# Side-chain replacements in a minibinder against an Hpt domain protein

The target was a histidine phosphotransfer (Hpt) domain protein from Micrococcaceae, and the binder was a 94-residue miniprotein. All structures and changes in binding described here were computed, and none was checked by experiment.

Target sequence: MRATTAPLHTLVSTCPGGNSPSTGAHGSSSRPLLDPAVLDKLRADLDDYEEVWRVFVRNFIAALPLKTDRLRLAMTTGDLTGAIDALLSIKTASQQVGAERLAALAGDLELAVREATRDRDPSGVLPWLAAEHLPRILQRAGQTCYILESHLKKTP

Starting design: SEREERRSRRRFRKLLKLLARLFERILDYYEKHGVPAIDESEDFLNLLEDLQPLVPPEQKEAYKEVVEYMKSIIAKINPDIADEFDDILEEVDD

Folding the sequences together gives this model.
Amino acid sequence: MRATTAPLHTLVSTCPGGNSPSTGAHGSSSRPLLDPAVLDKLRADLDDYEEVWRVFVRNFIAALPLKTDRLRLAMTTGDLTGAIDALLSIKTASQQVGAERLAALAGDLELAVREATRDRDPSGVLPWLAAEHLPRILQRAGQTCYILESHLKKTP
Amino acid sequence: SEREERRSRRRFRKLLKLLARLFERILDYYEKHGVPAIDESEDFLNLLEDLQPLVPPEQKEAYKEVVEYMKSIIAKINPDIADEFDDILEEVDD
Repeated sequence: MRATTAPLHTLVSTCPGGNSPSTGAHGSSSRPLLDPAVLDKLRADLDDYEEVWRVFVRNFIAALPLKTDRLRLAMTTGDLTGAIDALLSIKTASQQVGAERLAALAGDLELAVREATRDRDPSGVLPWLAAEHLPRILQRAGQTCYILESHLKKTP
Repeated sequence: SEREERRSRRRFRKLLKLLARLFERILDYYEKHGVPAIDESEDFLNLLEDLQPLVPPEQKEAYKEVVEYMKSIIAKINPDIADEFDDILEEVDD
């Protein structure tokens, strides 16, 4: 009955196989994917101006794929300034909606980019950093947008 | 009525507080982080455009004045970005 539209098949990373109870490595998931207190505070600051809150969230959802694509392009072409600009943009936009895990991943990559390019040609190192970091950033960006979309569908 | 006017002014003030916070972040990018802040600036312009229809009718002229003020500030930093504010100003008049 409900099995015909189950999207869980596309989210293999949510399979139980990732739950080794003996590892105790909760640090990687200590940050929430979305901290609801951030959006709740924004909503309260806007009082009954719900329409502005919705536009703000919708604008983030629409912009995020463009930000990650600009990041990918900058890193694969060795554009250091463009990569840093995109990473700062992803981090701050994510913080503003409470997407704390995505913000942390963007911050981690920003630090890795600055460290790896201090004495080296960006075109030699940025594509490697992209291969290492971008898949997780893209996954968390998609997950963040999915949850935010569900919040927009809940009309009060 | 006076109640509707108070609500409209309160709503507009809260909108302006959000915009001021976001705009300040953009200025910090230009001045403190050594990046061109093009991506953040384009997001802000898109947000201004998307919010314009939500501005209460009695506050639309004030909204235009705020957009003109922001343009005047950013023109000292990035004239090309400042020119993009003109698209918003034309839409506010519509």

The starting design lay against the target through two helices and their connecting loop. On helix 1, binder R10, R11 and K14 met the target's D47–Y49 loop. Binder L15 and L22, with L47, L51 and L54 from helix 2, covered a nonpolar patch formed by target V52, V55 and F56.

Farther along, binder R25, Y29, H33 and the connecting loop rested on the target helix running from T81 to T92. Binder D39 and D43 formed salt bridges with target R70 and K67, respectively. Each mutant was built on the best design then available, called the current lead.

## K14->A and E40->M

Binder K14 lay against target D47, and binder E40 was hydrogen-bonded to target T92. With both replacements, predicted binding rose above that of the starting design, and this mutant became the current lead.

A14 now touched target L46, M40 packed against target S89 and T92, and the backbone of binder D39 gained a hydrogen bond to target D85. Methionine can cover a surface without the cost of burying a charge, while alanine favors a helix and fits a close approach. Either could have supplied the gain.

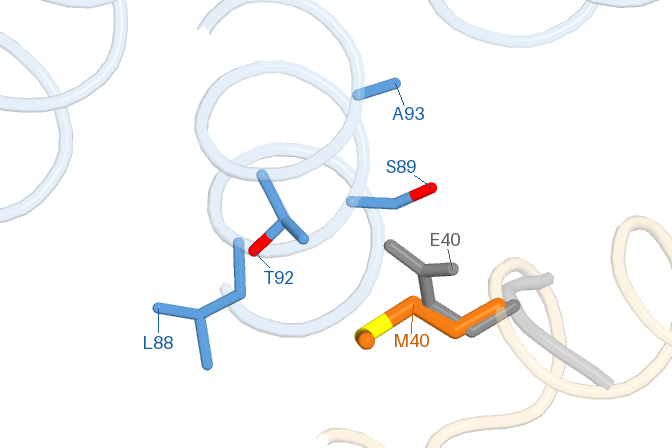
E40->M near target S89 and T92, with the old side chain in gray, the new one in orange and target residues in blue. Here and below, any dashes link polar atoms that lie close in one sampled model; the description keeps to bonds found in a majority of the models.

## R11->S and L47->H

Binder R11 rested on target D47 and Y49 and bonded to the backbone of target D48, while binder L47 contacted target F56. The pair of replacements was predicted to be unfavorable.

S11 kept the backbone bond, and H47 added a hydrogen bond to target N59. However, binder R10 lost its salt bridge, A14 left target L46, and binder Y29 lost its hydrogen bond to target T92. A polar imidazole may have been a poor substitute for leucine on the nonpolar patch, although the shorter side chain at 11 could also have mattered.

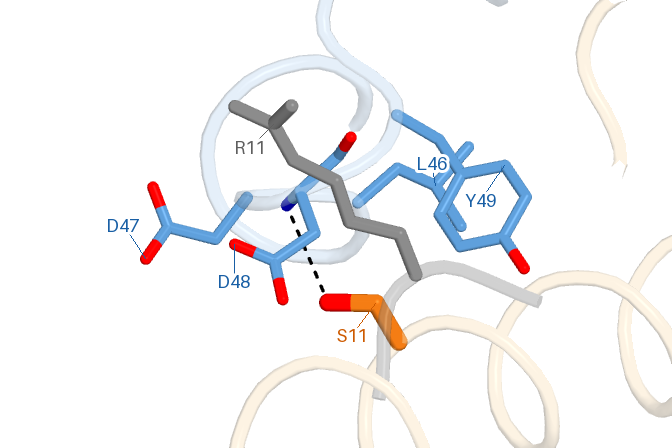
R11->S beside target D47, D48 and Y49.

## L51->Y and L54->I

In helix 2, binder L51 covered target V52 and V55. Binder L54 touched target E51 and V52, and its backbone bonded to target Y49. Grafting these replacements onto the current lead greatly loosened its predicted grip.

Y51 still reached both valines and bonded to the backbone of target V52. I54 touched only target Y49, without the former hydrogen bond. Tyrosine may have been too bulky here, or isoleucine, which branches close to the backbone, may have lacked leucine's reach.

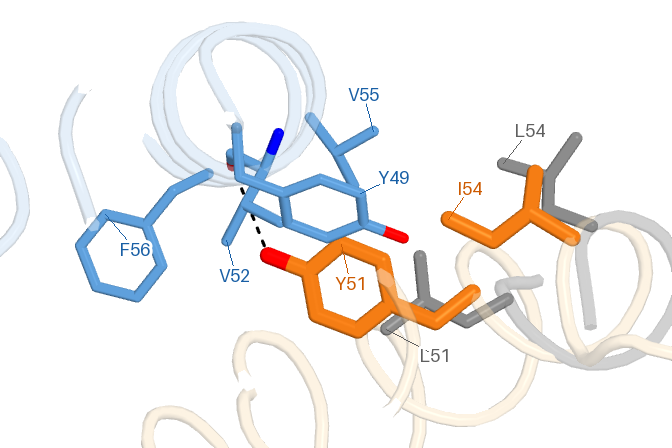
L51->Y and L54->I near target Y49, V52 and V55, with the old binder laid onto the new pose.

## D50->N and L51->A

Binder D50 was hydrogen-bonded to target N59, next to the contact of binder L51 with target V52 and V55. Predicted binding of the mutant fell below that of the current lead.

N50 only grazed target V55 and N59, and A51 scarcely reached V55. The backbone of binder D43 picked up a bond to target N59, but contacts of binder Y29, V35 and A37 were lost. Alanine probably left the patch underfilled, and the neutral amide did not reproduce the carboxylate's bond.

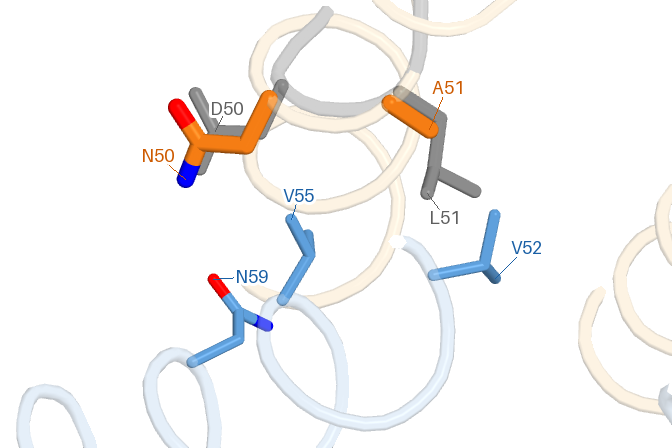
D50->N and L51->A opposite target V52, V55 and N59.

## R11->Y and L15->I

Binder R11 engaged the target's D47–Y49 loop, and binder L15, one helical turn away, sat on target V52. These replacements were computed to be strongly unfavorable.

Y11 contacted target Y49 and V52 and bonded to target E51, while I15 made only a glancing contact with V52. The R10 salt bridge disappeared, binder Y29 switched its hydrogen bond from target T92 to D85, and binder D39 came close to that same negative charge. The new contacts seem to have come at the expense of the fit elsewhere.

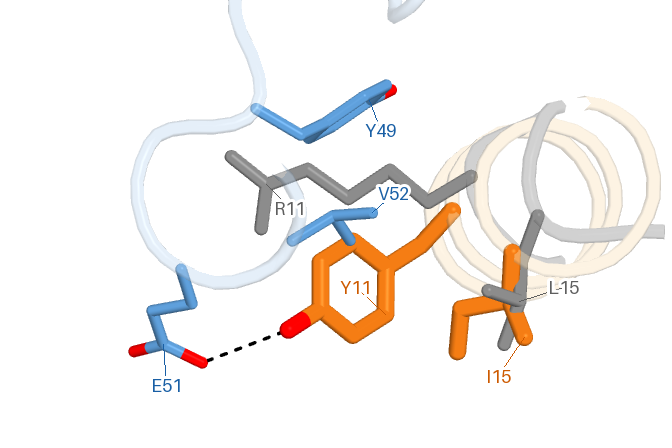
R11->Y and L15->I near target Y49, E51 and V52, with the old binder laid onto the new pose.

## R11->Q and L51->A

This mutant changed the arginine that bonded to the backbone of target D48 and the leucine that covered target V52 and V55. Its modelled grip was far looser than that of the current lead.

Q11 bonded to the backbone of target D47 instead and still touched target Y49, whereas A51 hardly met target V55. Binder Y29, H33 and V35 each lost a contact. Both mutants containing A51 had now fared poorly, suggesting that a methyl group was too small, though neither tested it alone.

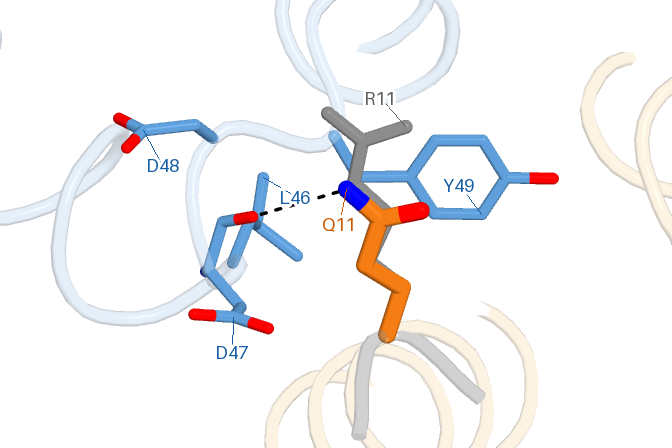
R11->Q beside target D47, D48 and Y49, with the old binder laid onto the new pose.

## D39->Y and L47->W

In the current lead, binder D39 formed a salt bridge with target K67, lay against target R70 and bonded to target S89. Binder L47 rested on target F56. With the two aromatic replacements, predicted binding went down.

Y39 lay against target R70, D85 and A86, keeping its backbone bond to D85 but giving up the salt bridge. W47 spread across target F56, N59 and Q96. The binder shifted, and its R25, Y29 and H33 lost contacts with target T92 and L88. The missing charge and the added bulk were both plausible causes.

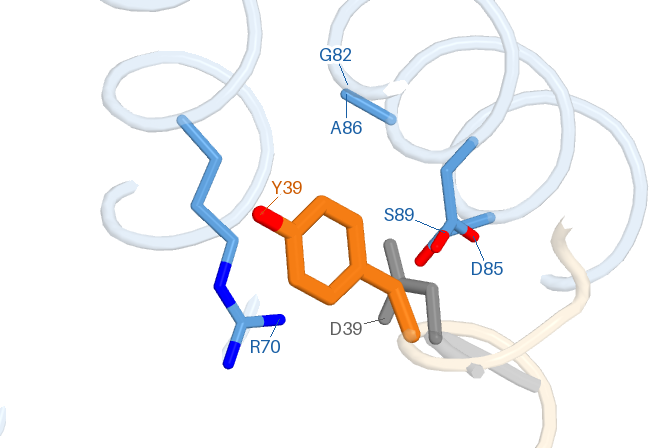
D39->Y near target R70, D85, A86 and S89, with the old binder laid onto the new pose.

## R11->Q and V35->F

Binder R11 contacted the target's D47–Y49 loop, and V35, in the binder's own loop, touched target I84. The replacements had essentially no predicted effect, so the current lead was retained.

Q11 again bonded to the backbone of target D47, and F35 settled on target T81. Unless the two effects cancelled, position 11 did not require a positive charge. This made L51->A the likelier cause of the earlier loss with Q11.

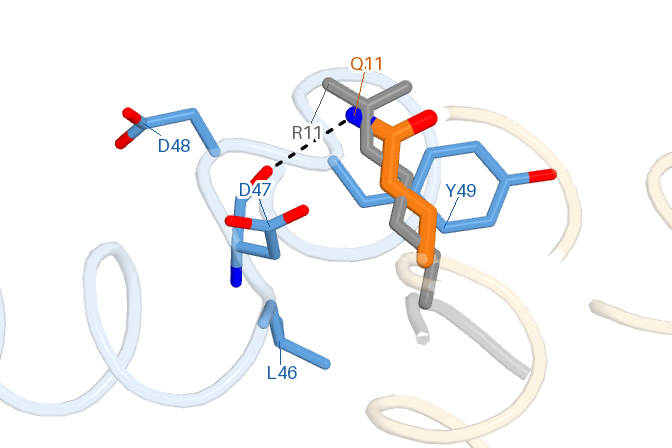
R11->Q next to target D47, D48 and Y49.

## A14->V and V35->K

Binder A14 sat against target L46, and binder V35 against target I84. Introducing valine and lysine sharply weakened the predicted grip.

V14 touched target D45 as well as L46, while K35 merely brushed target T81 and D85. Binder R11, Y29 and A37 lost hydrogen bonds. Valine may have crowded the close approach at 14, and lysine gave up a nonpolar contact without forming a salt bridge.

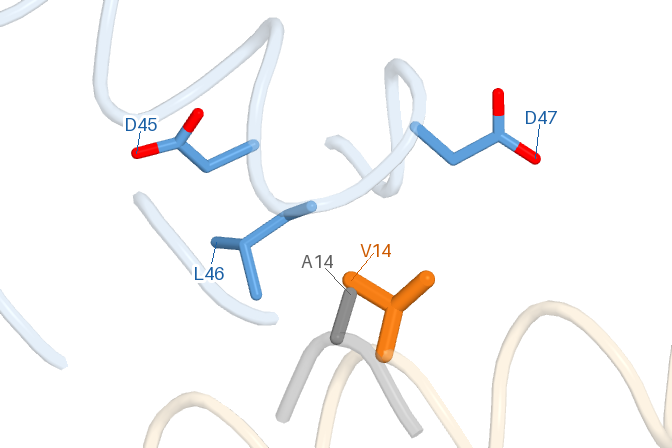
A14->V facing target D45, L46 and D47.

## R7->N and P36->T

Binder R7, early in helix 1, only skimmed target D47, and the binder's loop residue P36 rested on target T81. Predicted binding stayed about level, and the current lead was kept.

N7 made no consistent contact, and T36 lightly touched target T81, D85 and L88. Both original side chains probably contributed little.

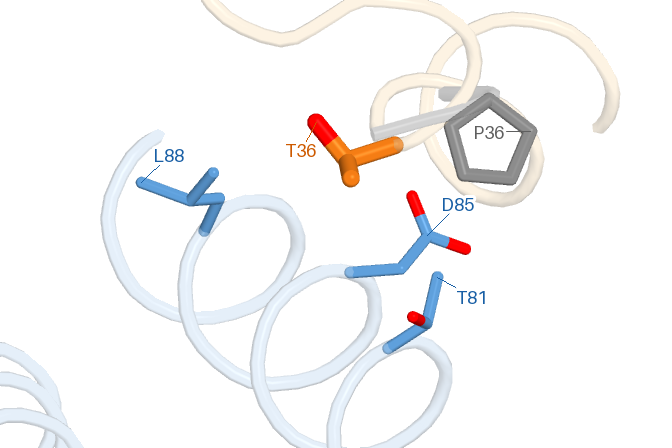
P36->T near target T81, D85 and L88.

## L47->F and L51->V

Binder L47 contacted target F56, and binder L51, a turn farther along, contacted target V52 and V55. The combination was predicted to be favorable and became the current lead, which now carried A14, M40, F47 and V51.

The binder shifted so that F47 covered both target V55 and F56, while V51 held V55 alone. Phenylalanine offers a broad, wholly nonpolar face, and the smaller valine may have made room for it. Neither replacement was tested separately. The predicted gain came despite binder D39 moving close to the like charge of target D85.

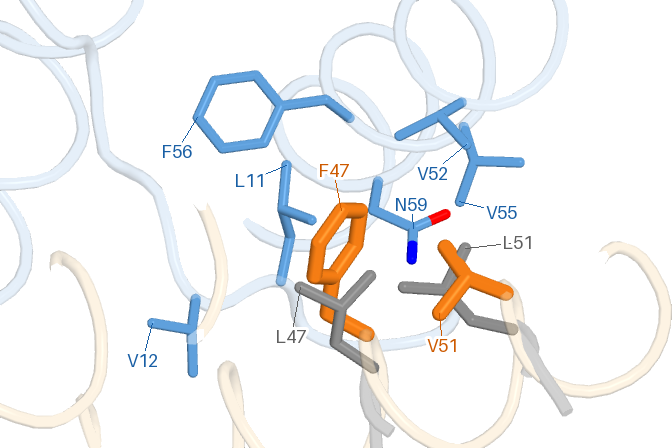
L47->F and L51->V near target V52, V55 and F56, with the old binder laid onto the new pose.

## E42->I and F47->I

Binder E42, in helix 2, had no consistent partner on the target, whereas F47 covered target V55 and F56. Placing isoleucine at both positions loosened the modelled grip.

The binder moved, I42 just reached target R70, and I47 contacted target F56 and N59 but not V55. That loss suggested that the reach of the phenyl ring mattered, though removing a negative charge near target R70 may also have contributed.

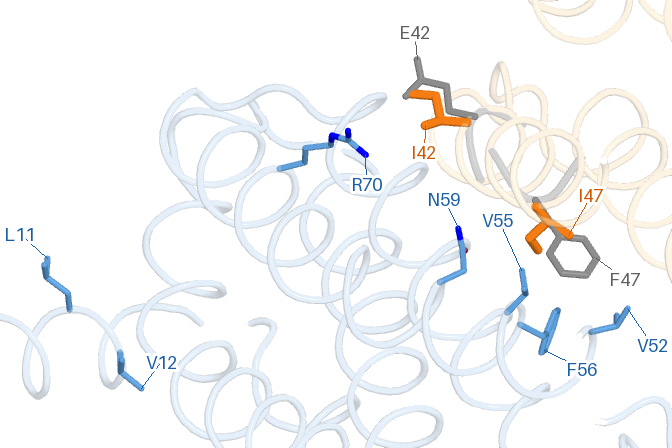
F47->I and E42->I with target V55, F56, N59 and R70.

## L22->Y and A37->Q

Binder L22, in helix 1, lay on target F56, and the backbone of binder A37 bonded to target D85. Predicted binding dropped relative to the current lead.

Y22 still touched target F56, and Q37 bonded to the backbone of target D85. The binder shifted, however, losing the bond from its Y29 to target T92 and the packing of its H33 and V35. Either larger side chain could have displaced it.

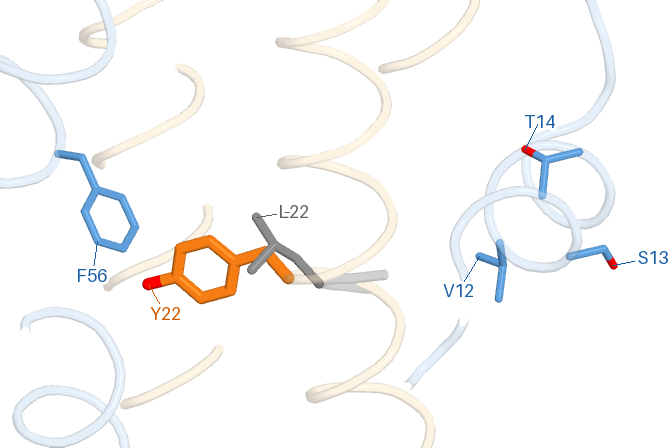
L22->Y beside target V12, S13, T14 and F56.

## M40->N and L45->H

Binder M40 packed against target S89 and T92, while binder L45 had no regular contact with the target. The replacements were unfavorable in the prediction.

N40 made only slight contact with those two residues, and H45 stayed clear of the target. As the binder shifted, its D39 came to rest on target R70 and its P36 left target T81. Asparagine was probably too short and polar to stand in for methionine, although H45 may have disturbed the binder's own packing.

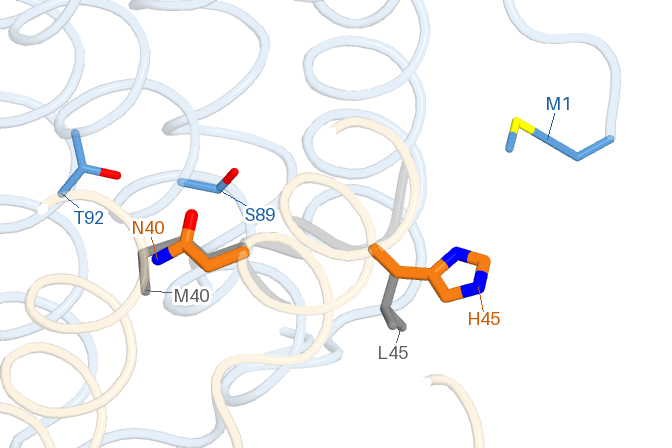
M40->N opposite target S89 and T92, with L45->H also shown.

## R10->E and L18->N

Binder R10 formed a salt bridge with target D47, and binder L18 packed against target L42 and L46. Grafting these replacements onto the current lead severely weakened its predicted hold.

E10 had no lasting contact, and N18 only brushed target D45 and D47. The binder slid into a new position, gaining contacts through its F12, L15 and I26 but losing others through R11, A14 and Y29. Repulsion from the acidic target loop and the loss of leucine packing were both likely penalties.

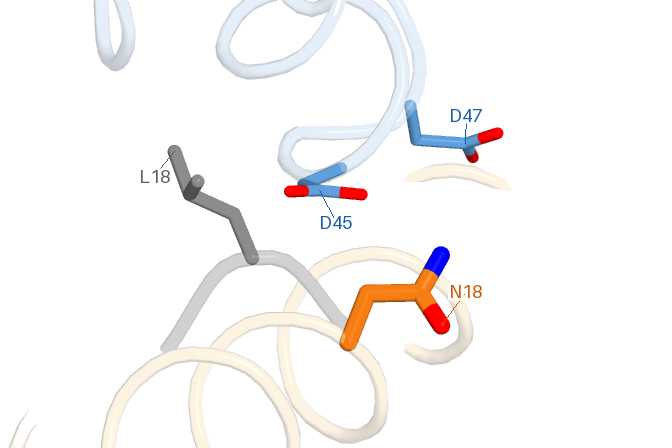
L18->N near target D45 and D47, with the old binder laid onto the new pose.

## R11->Q and L18->F

Binder R11 touched target Y49 and bonded to the backbone of target D48, while binder L18 covered target L42 and L46. Predicted binding was practically unchanged, and the current lead stood.

Q11 bonded to the backbone of target D47, as before. F18 kept both leucine contacts and extended to target F56. With a shift of the binder, F47 gained target V52 while V51 lost target V55. Packing seems to have been redistributed with no net benefit.

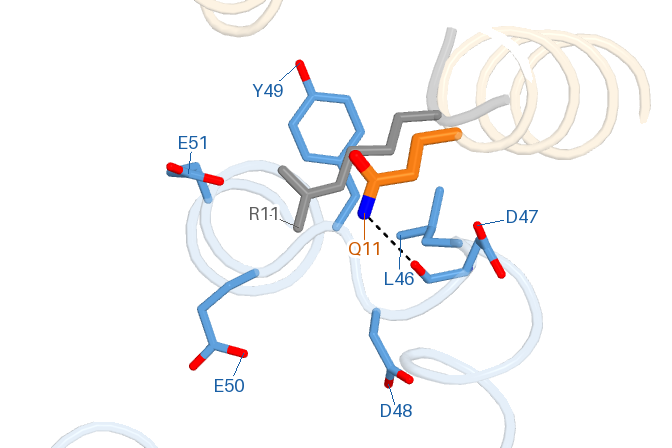
R11->Q alongside the target segment from L46 to E51.

## The final design

The best design overall carried K14->A, E40->M, L47->F and L51->V. It was predicted to bind far better than the starting design, and its interface was modelled with confidence.

Final design: SEREERRSRRRFRALLKLLARLFERILDYYEKHGVPAIDMSEDFLNFLEDVQPLVPPEQKEAYKEVVEYMKSIIAKINPDIADEFDDILEEVDD

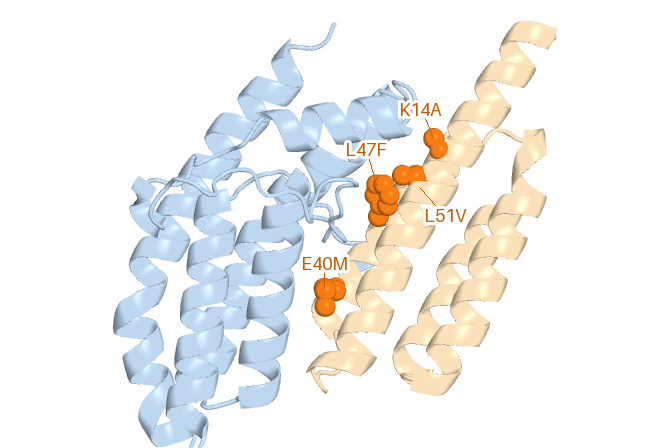
The whole final complex, with the target in pale blue, the binder in pale orange and the side chains that differ from the start as orange spheres.

## What this target wants from a binder

Because replacements came in pairs, the preferences at single positions are inferences. The predictions favored closely fitted nonpolar side chains over target L42, L46, V52, V55 and F56. These were alanine at binder position 14, leucine at 15, 22 and 54, leucine or phenylalanine at 18, and phenylalanine at 47 together with valine at 51. Methionine at 40 suited the surface of target S89 and T92.

Around this core, the favored designs kept binder R10 opposite target D47, binder D39 and D43 near target K67 and R70, and binder D50 beside target N59. Binder Y29 packed on target L88 and bonded to target T92, and every mutant that lost this bond was predicted to bind less well. Binder positions 7 and 36 appeared tolerant, as did glutamine at 11 and phenylalanine at 35.

The predictions argued against small polar residues at binder positions 18 and 40, alanine or tyrosine at 51, histidine, tryptophan or isoleucine at 47, and a negative charge facing target D47. They gave little reward for a new hydrogen bond when established contacts were lost elsewhere.